# Shaping a helical minibinder against a HigA antidote protein

The target was a HigA family addiction module antidote protein from unclassified Acidobacteriota, or possibly one domain of it. Its site comprised two helical stretches and their neighboring loops, with hydrophobic side chains lying among glutamates and, to one side, arginines.

Target sequence: MAKAVTDPIHPGEILLEEFLKTYTPPVSQTDAADRLGWTFVRLNQFVNGKRAVTAANAIALGELTGTSPEFWMNLQVRHDLRMAQRNRERRGVPKVRSLVKKRPAPAQVVR

The starting minibinder, 68 residues long: MDREERIRLMKELVKELREQGIYTEESIRKYAKKFFKERGISGEDLEKLVSIFTQMALAYLEEMAQQQ

The predicted pose of the binder on its target:
């Protein structure tokens, strides 16, 4: 399936493009897998968007890349929400009838 | 561009977004597009860098907010 320019970026692509390929020489997927204690297949599936960030692998990815586990979890959350939103739009899923009538929804401040 | 420059640009972008109070995905994407255009980036390279850097900046900004 070809990805459109507006498709959400999977965290695996960010690992590959911004954290492996950017070294001189580039870090191979075999080397990254060895460091993580993963099989090559598991890492390859992740960079190709076939495996998700989980809490456990977010810790490992943070240690590998010098980032936090939260960084990786946040990338995954945004990817999953955008995929779900696009699927709802493509399928024409009706909006859920809110329990909140004439009051604003509780504030969800993201700063 | 090399790894050191990418790291520097990411840190600079996040700093500017925080200073200007820019926190939504759409506004970050618009800002990042201008940010890279000013640095001579165009074409498909621009769209890919903007897409990647927008998601990374969101993740960093959300992490910073969660640590409060």
């Amino acid at each position: 399936m070809a990805k459109a320019v507006t498709d959400p970026i999977h965290p695996g692509e960010i690992l590959l493009e911004e954290f492996l390929k950017t070294y001189t020489p580039p870090v191979s997927q075999t080397d990254a897998a060895d460091r993580l204690g993963w099989t090559f297949v598991r890492l390859n599936q992740f960079v190709n968007g076939k495996r998700a960030v989980t809490a456990a692998n977010a810790i490992a990815l943070g240690e590998l890349t010098g980032t936090s586990p939260e960084f990786w979890m946040n990338l995954q959350v945004r990817h999953d929400l955008r995929m779900a939103q696009r699927n709802r739009e493509r399928r024409g899923v009706p909006k859920v009838r809110s329990l909140v009538k004439k009051r604003p929804a509780p504030a969800q401040v993201v700063r | 561009m090399d790894r050191e420059e990418r790291i520097r640009l990411m840190k600079e972008l996040v700093k500017e977004l925080r200073e200007q109070g820019i926190y939504t995905e759409e506004s970050i994407r618009k800002y990042a597009k201008k940010f890279f255009k000013e640095r001579g980036i165009s074409g498909e390279d621009l769209e890919k860098l903007v897409s990647i850097f927008t998601q990374m900046a969101l993740a960093y900004l959300e992490e910073m907010a969660q640590q409060q």

All structures and binding outcomes described here were computed rather than measured. Each round introduced one or more mutations into the template, meaning the best design up to that point.

## Helix 1 and the early turns of helix 3

The first round tried R3M, and predicted binding worsened sharply. In helix 1 of the binder, Arg3 had rested against the target's Thr22 and Tyr23 and hydrogen-bonded to both. A methionine side chain is a poor substitute in such bonds, which may explain why the variant could not be placed reliably on the target.

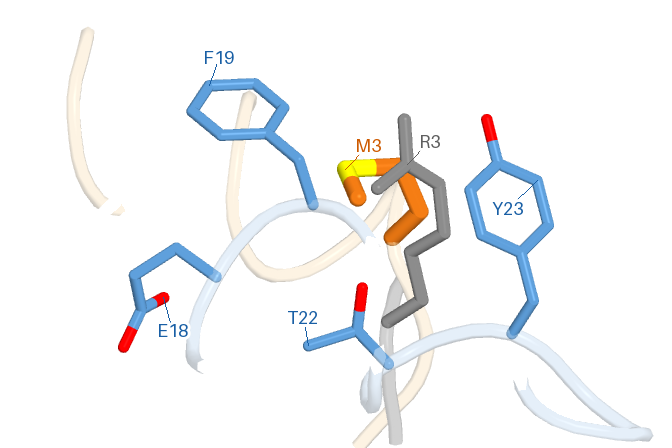
R3M beside target Glu18, Phe19, Thr22 and Tyr23, with the old side chain gray, the new one orange and the target's residues blue. Here and below, any dashes link polar atoms that lie close in one sampled model; the text goes by what most predictions agree on, which may be fewer bonds.

Modelled binding by the S51F variant trailed far behind that of the template. Binder Ser51, in helix 3, had only grazed the target's Ile9, so there was little contact to lose. No convincing complex emerged, perhaps because a rigid ring was hard to accommodate beside that loop.

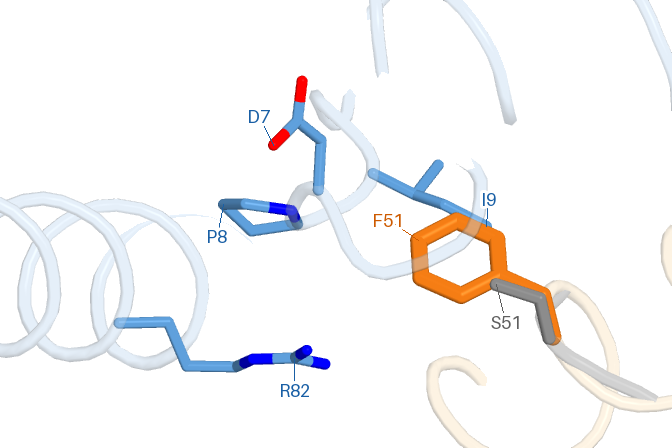
S51F laid onto the earlier design's pose, with target Asp7, Pro8, Ile9 and Arg82.

With K48Y in place, predicted binding fell steeply. Binder Lys48 had lain against the target's Glu17 in a salt bridge, which neutral tyrosine could not replace. That loss plausibly accounted for the variant's lack of a well-defined binding mode.

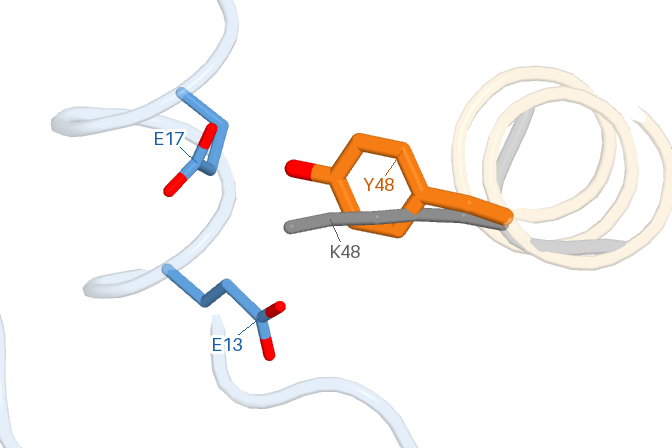
K48Y superposed on the earlier design's pose, with target Glu13 and Glu17.

Against the target, the S51R variant was predicted to perform better than the template. Where serine had hardly reached the target's Ile9, arginine settled against it, hydrogen-bonded to the backbone of Pro8 and formed a salt bridge with Glu13. Elsewhere, binder Glu62 came into contact with target Asn74. A flexible, positive side chain apparently suited this acidic edge as phenylalanine had not, and S51R was carried forward.

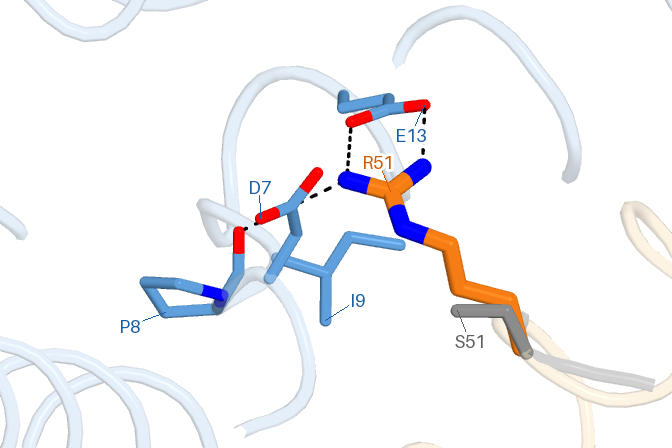
S51R with target Asp7, Pro8, Ile9 and Glu13.

## Around the target's Phe19 and Phe71

One would expect the R3I+M56I variant to bind far more weakly than the template. Binder Ile3 stayed against target Thr22 and Tyr23, but arginine's hydrogen bonds to them and to the Glu18 backbone gave way to a main-chain bond with Thr22. Binder Ile56 kept methionine's contacts with target Ile14, Glu18 and Phe71 but missed Phe19, and binder Glu62 drew away from target Asn74. Either mutation could have been responsible.

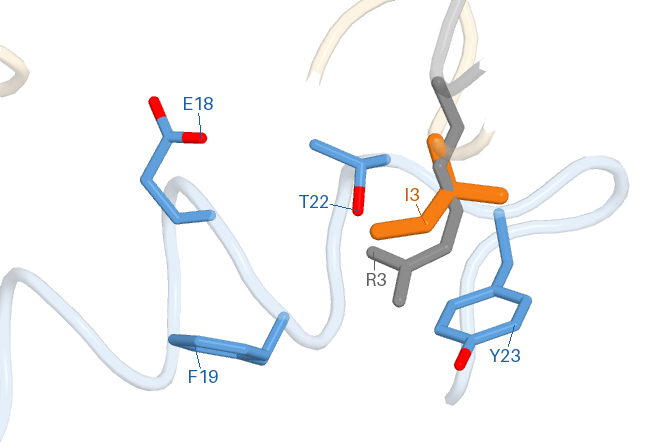
R3I with target Glu18, Phe19, Thr22 and Tyr23.

Next came M56N, for which computed binding worsened greatly. Binder Met56 had nestled among the target's Ile14, Glu18, Phe19 and Phe71, whereas the variant had no dependable placement. Asparagine was probably too short and polar for this largely hydrophobic patch.

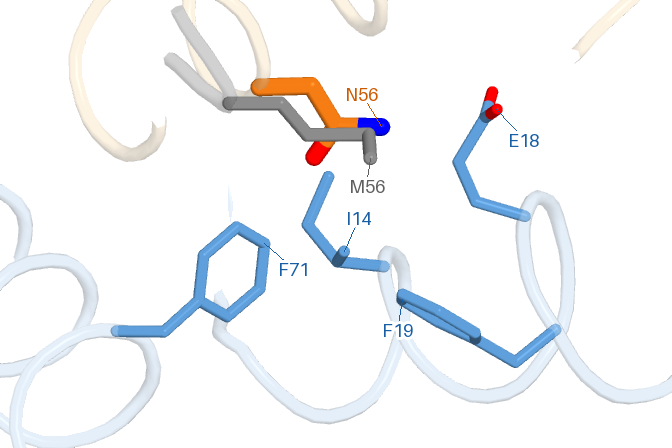
M56N with target Ile14, Glu18, Phe19 and Phe71.

## The face opposite the target's Asn74 and Arg78

Predicted binding by the E62D variant surpassed that of the template. Like the glutamate before it, binder Asp62 leaned on target Asn74 and paired with Arg78, so the contacts did not explain the gain. A shorter side chain might give up less freedom in making the same salt bridge. E62D joined S51R in the template.

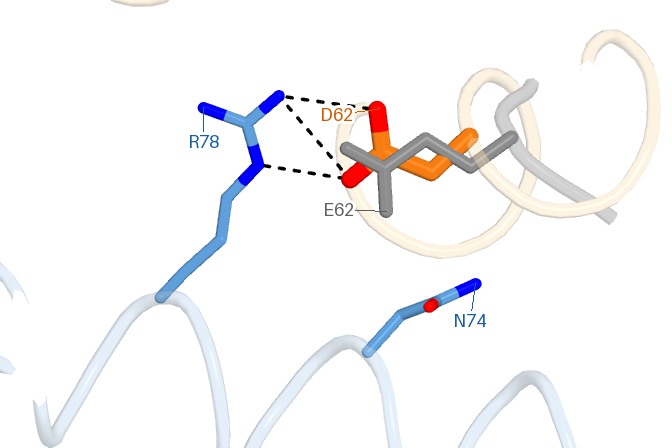
E62D with target Asn74 and Arg78.

With Q66L in place, modelled binding fell. Binder Gln66 had hydrogen-bonded to target Asn74, while leucine, having no polar group, merely brushed that residue and Glu70. The missing bond was the likely cost.

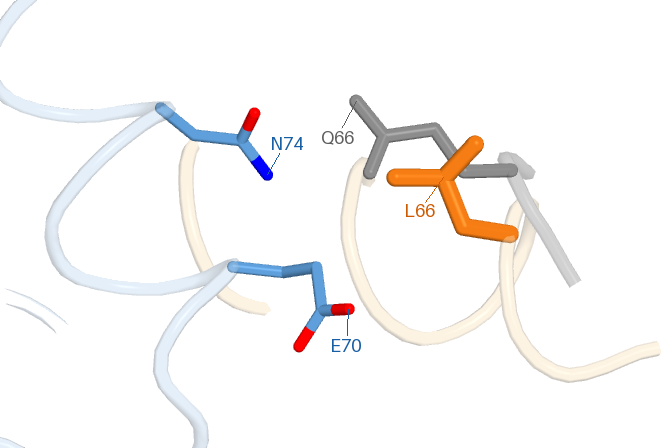
Q66L with target Glu70 and Asn74.

The D62T+E63H variant performed worse than the template in the predictions. Binder Thr62 still touched target Asn74 but gave up the salt bridge to Arg78. Binder His63 lay against target Ser68 and Glu70, removing an acid from beside Glu70 but also the hydrogen bond to Ser68. Elsewhere in the binder, Glu25 gained a salt bridge to target Arg78, Leu58 lost contact with that arginine, and Gln66 lost its bond to target Asn74. The two mutations' effects could not be separated.

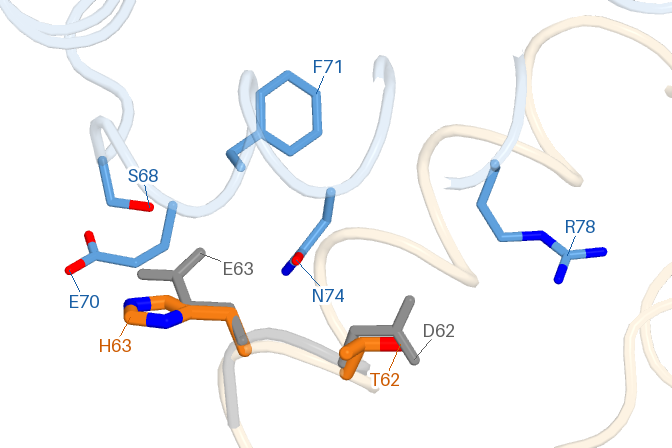
D62T+E63H with target Ser68, Glu70, Phe71, Asn74 and Arg78.

The Q66N variant would be expected to bind more weakly than the template. Asparagine preserved the amide of binder Gln66 but, being a methylene shorter, made no lasting contact with the target. Taken with the leucine result, this suggested that bonding to target Asn74 required both polarity and reach.

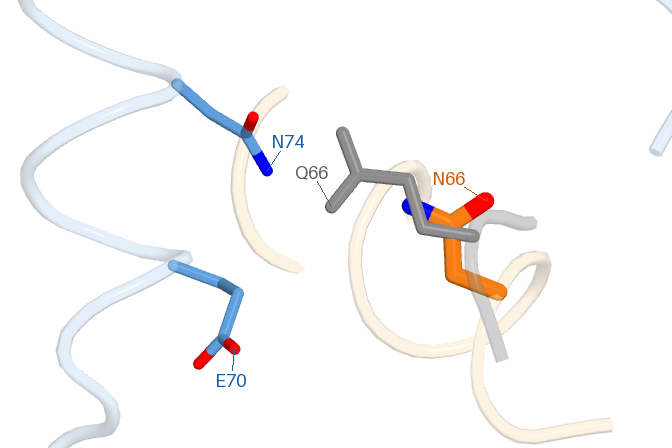
Q66N with target Glu70 and Asn74.

## Helix 3 and the target's glutamates

The following round tested I52W, and predicted binding became much worse. Binder Ile52 had touched target Glu17 in the template, while tryptophan spread across Ile9, Glu13, Ile14, Glu17 and Glu18, hydrogen-bonding to the last. However, the salt bridges from binder Lys48 to target Glu17 and from binder Arg51 to target Glu13 disappeared, as did the bond from binder Arg3 to the target's Glu18 backbone. The bulky ring seemed to gain its contacts at the expense of more valuable ones.

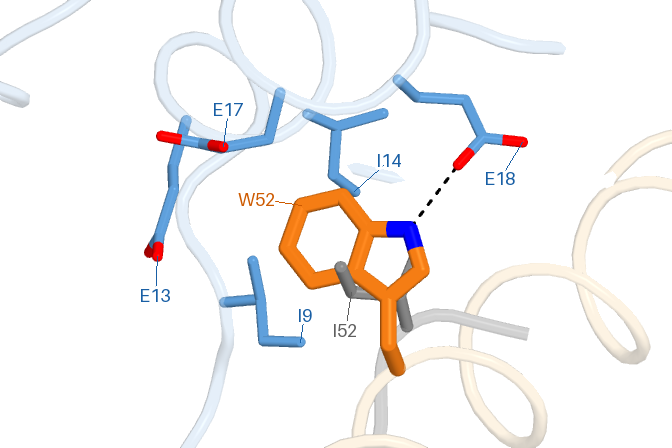
I52W with target Ile9, Glu13, Ile14, Glu17 and Glu18.

Computed binding by the R51P+M56H variant lagged far behind the template's, and no trustworthy complex was found. Binder Arg51 had engaged target Ile9 and Glu13, and binder Met56 the patch around target Phe71. Proline removed a charge and may have distorted helix 3, while histidine brought polarity to a greasy surface. Either could have sufficed.

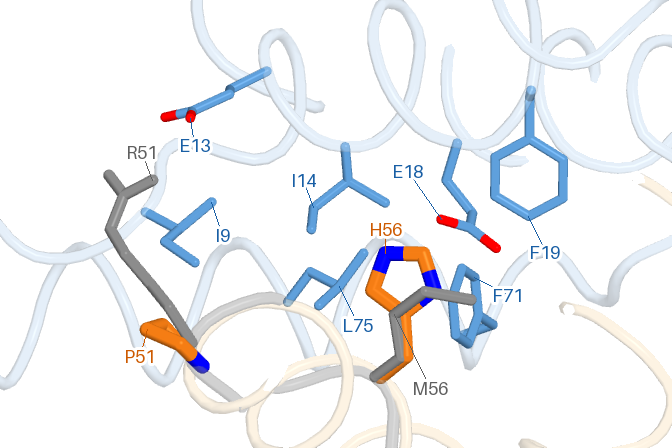
R51P+M56H laid onto the earlier design's pose, with target Ile9, Glu13, Ile14, Glu18, Phe19, Phe71 and Leu75.

With F53H in place, predicted binding stayed about level. Binder Phe53 had only skimmed target Glu18. Histidine hydrogen-bonded to it, but binder Arg3 lost its bond to target Tyr23. The changes may have offset each other, and the template kept its phenylalanine.

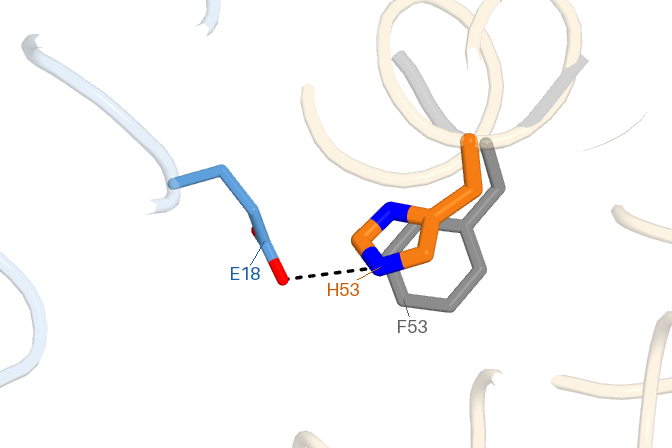
F53H with target Glu18.

Against the target, the E63K variant was computed to perform far worse than the template. Binder Glu63 had sat close to the like charge of target Glu70, yet lysine formed no salt bridge there, lost the hydrogen bond to Ser68 and only just reached Asn74. Binder Asp62 and Gln66 also lost their respective bonds to target Arg78 and Asn74. New contacts from binder Glu25 to target Arg78 and from binder Ile52 to target Ile14 evidently did not compensate.

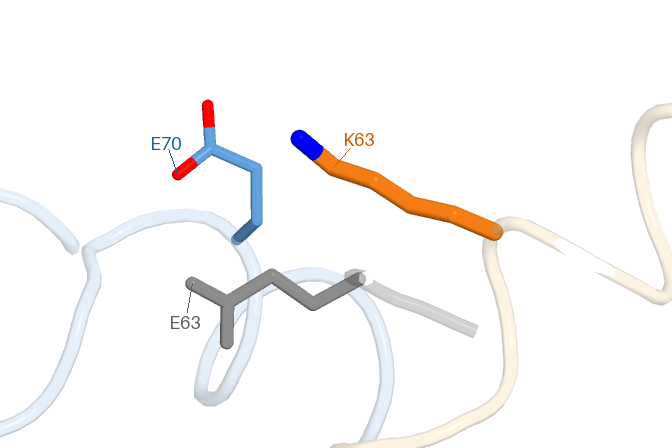
E63K with target Glu70, the old binder laid onto the new pose.

## Helices 1 and 3 at the hydrophobic patch

One would expect the R3H+I52L variant to bind more tightly than the template. Binder His3 retained arginine's packing and hydrogen bonds with target Thr22 and Tyr23, touched Phe19, and traded the bond to the Glu18 backbone for a main-chain bond with Thr22. At binder position 52, contact moved from target Glu17 to Ile9, Glu13, Ile14 and Glu18, and leucine, unlike tryptophan, spared the nearby salt bridges. Binder Met56 no longer reached target Phe19. Neither mutation could be credited alone, and both entered the template.

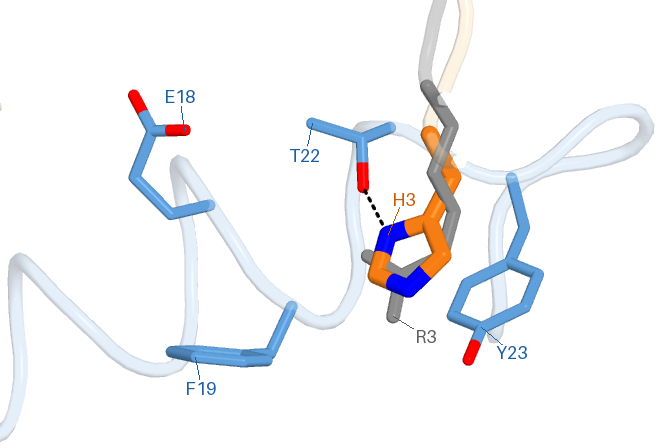
R3H with target Glu18, Phe19, Thr22 and Tyr23.

For I7M+Y60M, modelled binding held roughly steady. Binder Ile7 had made no persistent contact, whereas Met7 reached target Phe19. Binder Met60 rested on target Phe71 as tyrosine had, and binder His3 gained a bond to the target's Glu18 backbone. The pair was not adopted.

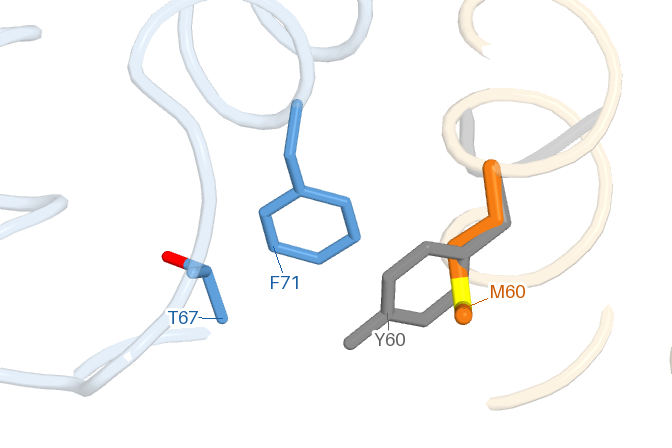
Y60M with target Thr67 and Phe71.

Predicted binding by the variant carrying I7M alone resembled that of the template. Binder Met7 again added a contact with target Phe19 without clear benefit, suggesting that Y60M had been nearly neutral too. The template was unchanged.

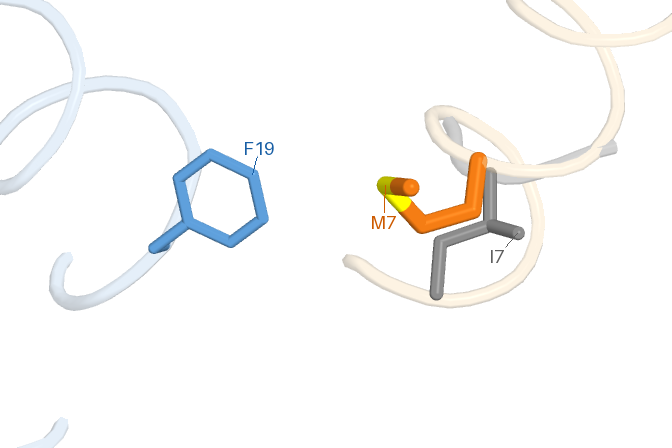
I7M with target Phe19.

## What the site wants from a binder

The best design overall carried R3H+S51R+I52L+E62D. It had a confidently modelled interface and was predicted to bind far better than the starting minibinder.

Final sequence: MDHEERIRLMKELVKELREQGIYTEESIRKYAKKFFKERGISGEDLEKLVRLFTQMALAYLDEMAQQQ

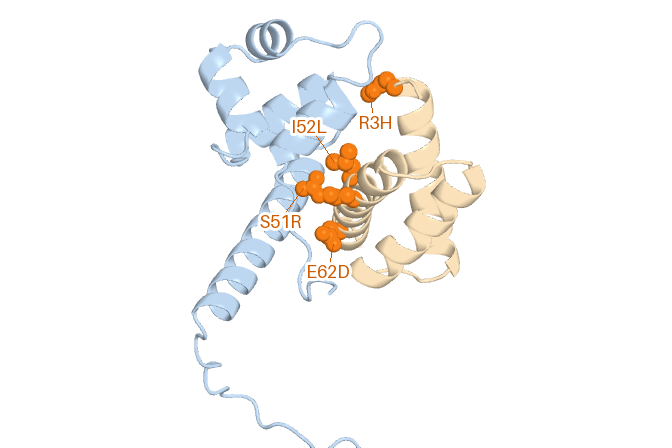
The whole final complex, with the target pale blue, the binder pale orange and the side chains that differ from the start as orange spheres.

The predictions favored a hydrophobic center on helix 3, with binder Leu52 and Met56 over target Ile14, and binder Met56, Ala59 and Tyr60 against target Phe71. Methionine fared best of the residues tried at position 56 and appeared tolerable at 60.

Around that center they favored complementary charges. Binder Arg6, Lys48 and Arg51 met target Glu18, Glu17 and Glu13, respectively, while binder Asp62 and Glu25 met target Arg78 and Arg82, although binder positions 6 and 25 were never varied. The preferred binder had the shorter acid at 62, glutamate at 63 for target Ser68, a full-length glutamine at 66 for target Asn74, and a side chain at 3 able to hydrogen-bond with target Thr22 and Tyr23.

They disfavored bulky aromatics at binder positions 48, 51 and 52, a nonpolar residue at 3, a short polar one at 56 and charge reversal at 63. Added contacts did not by themselves improve predicted binding, least of all when established salt bridges were lost.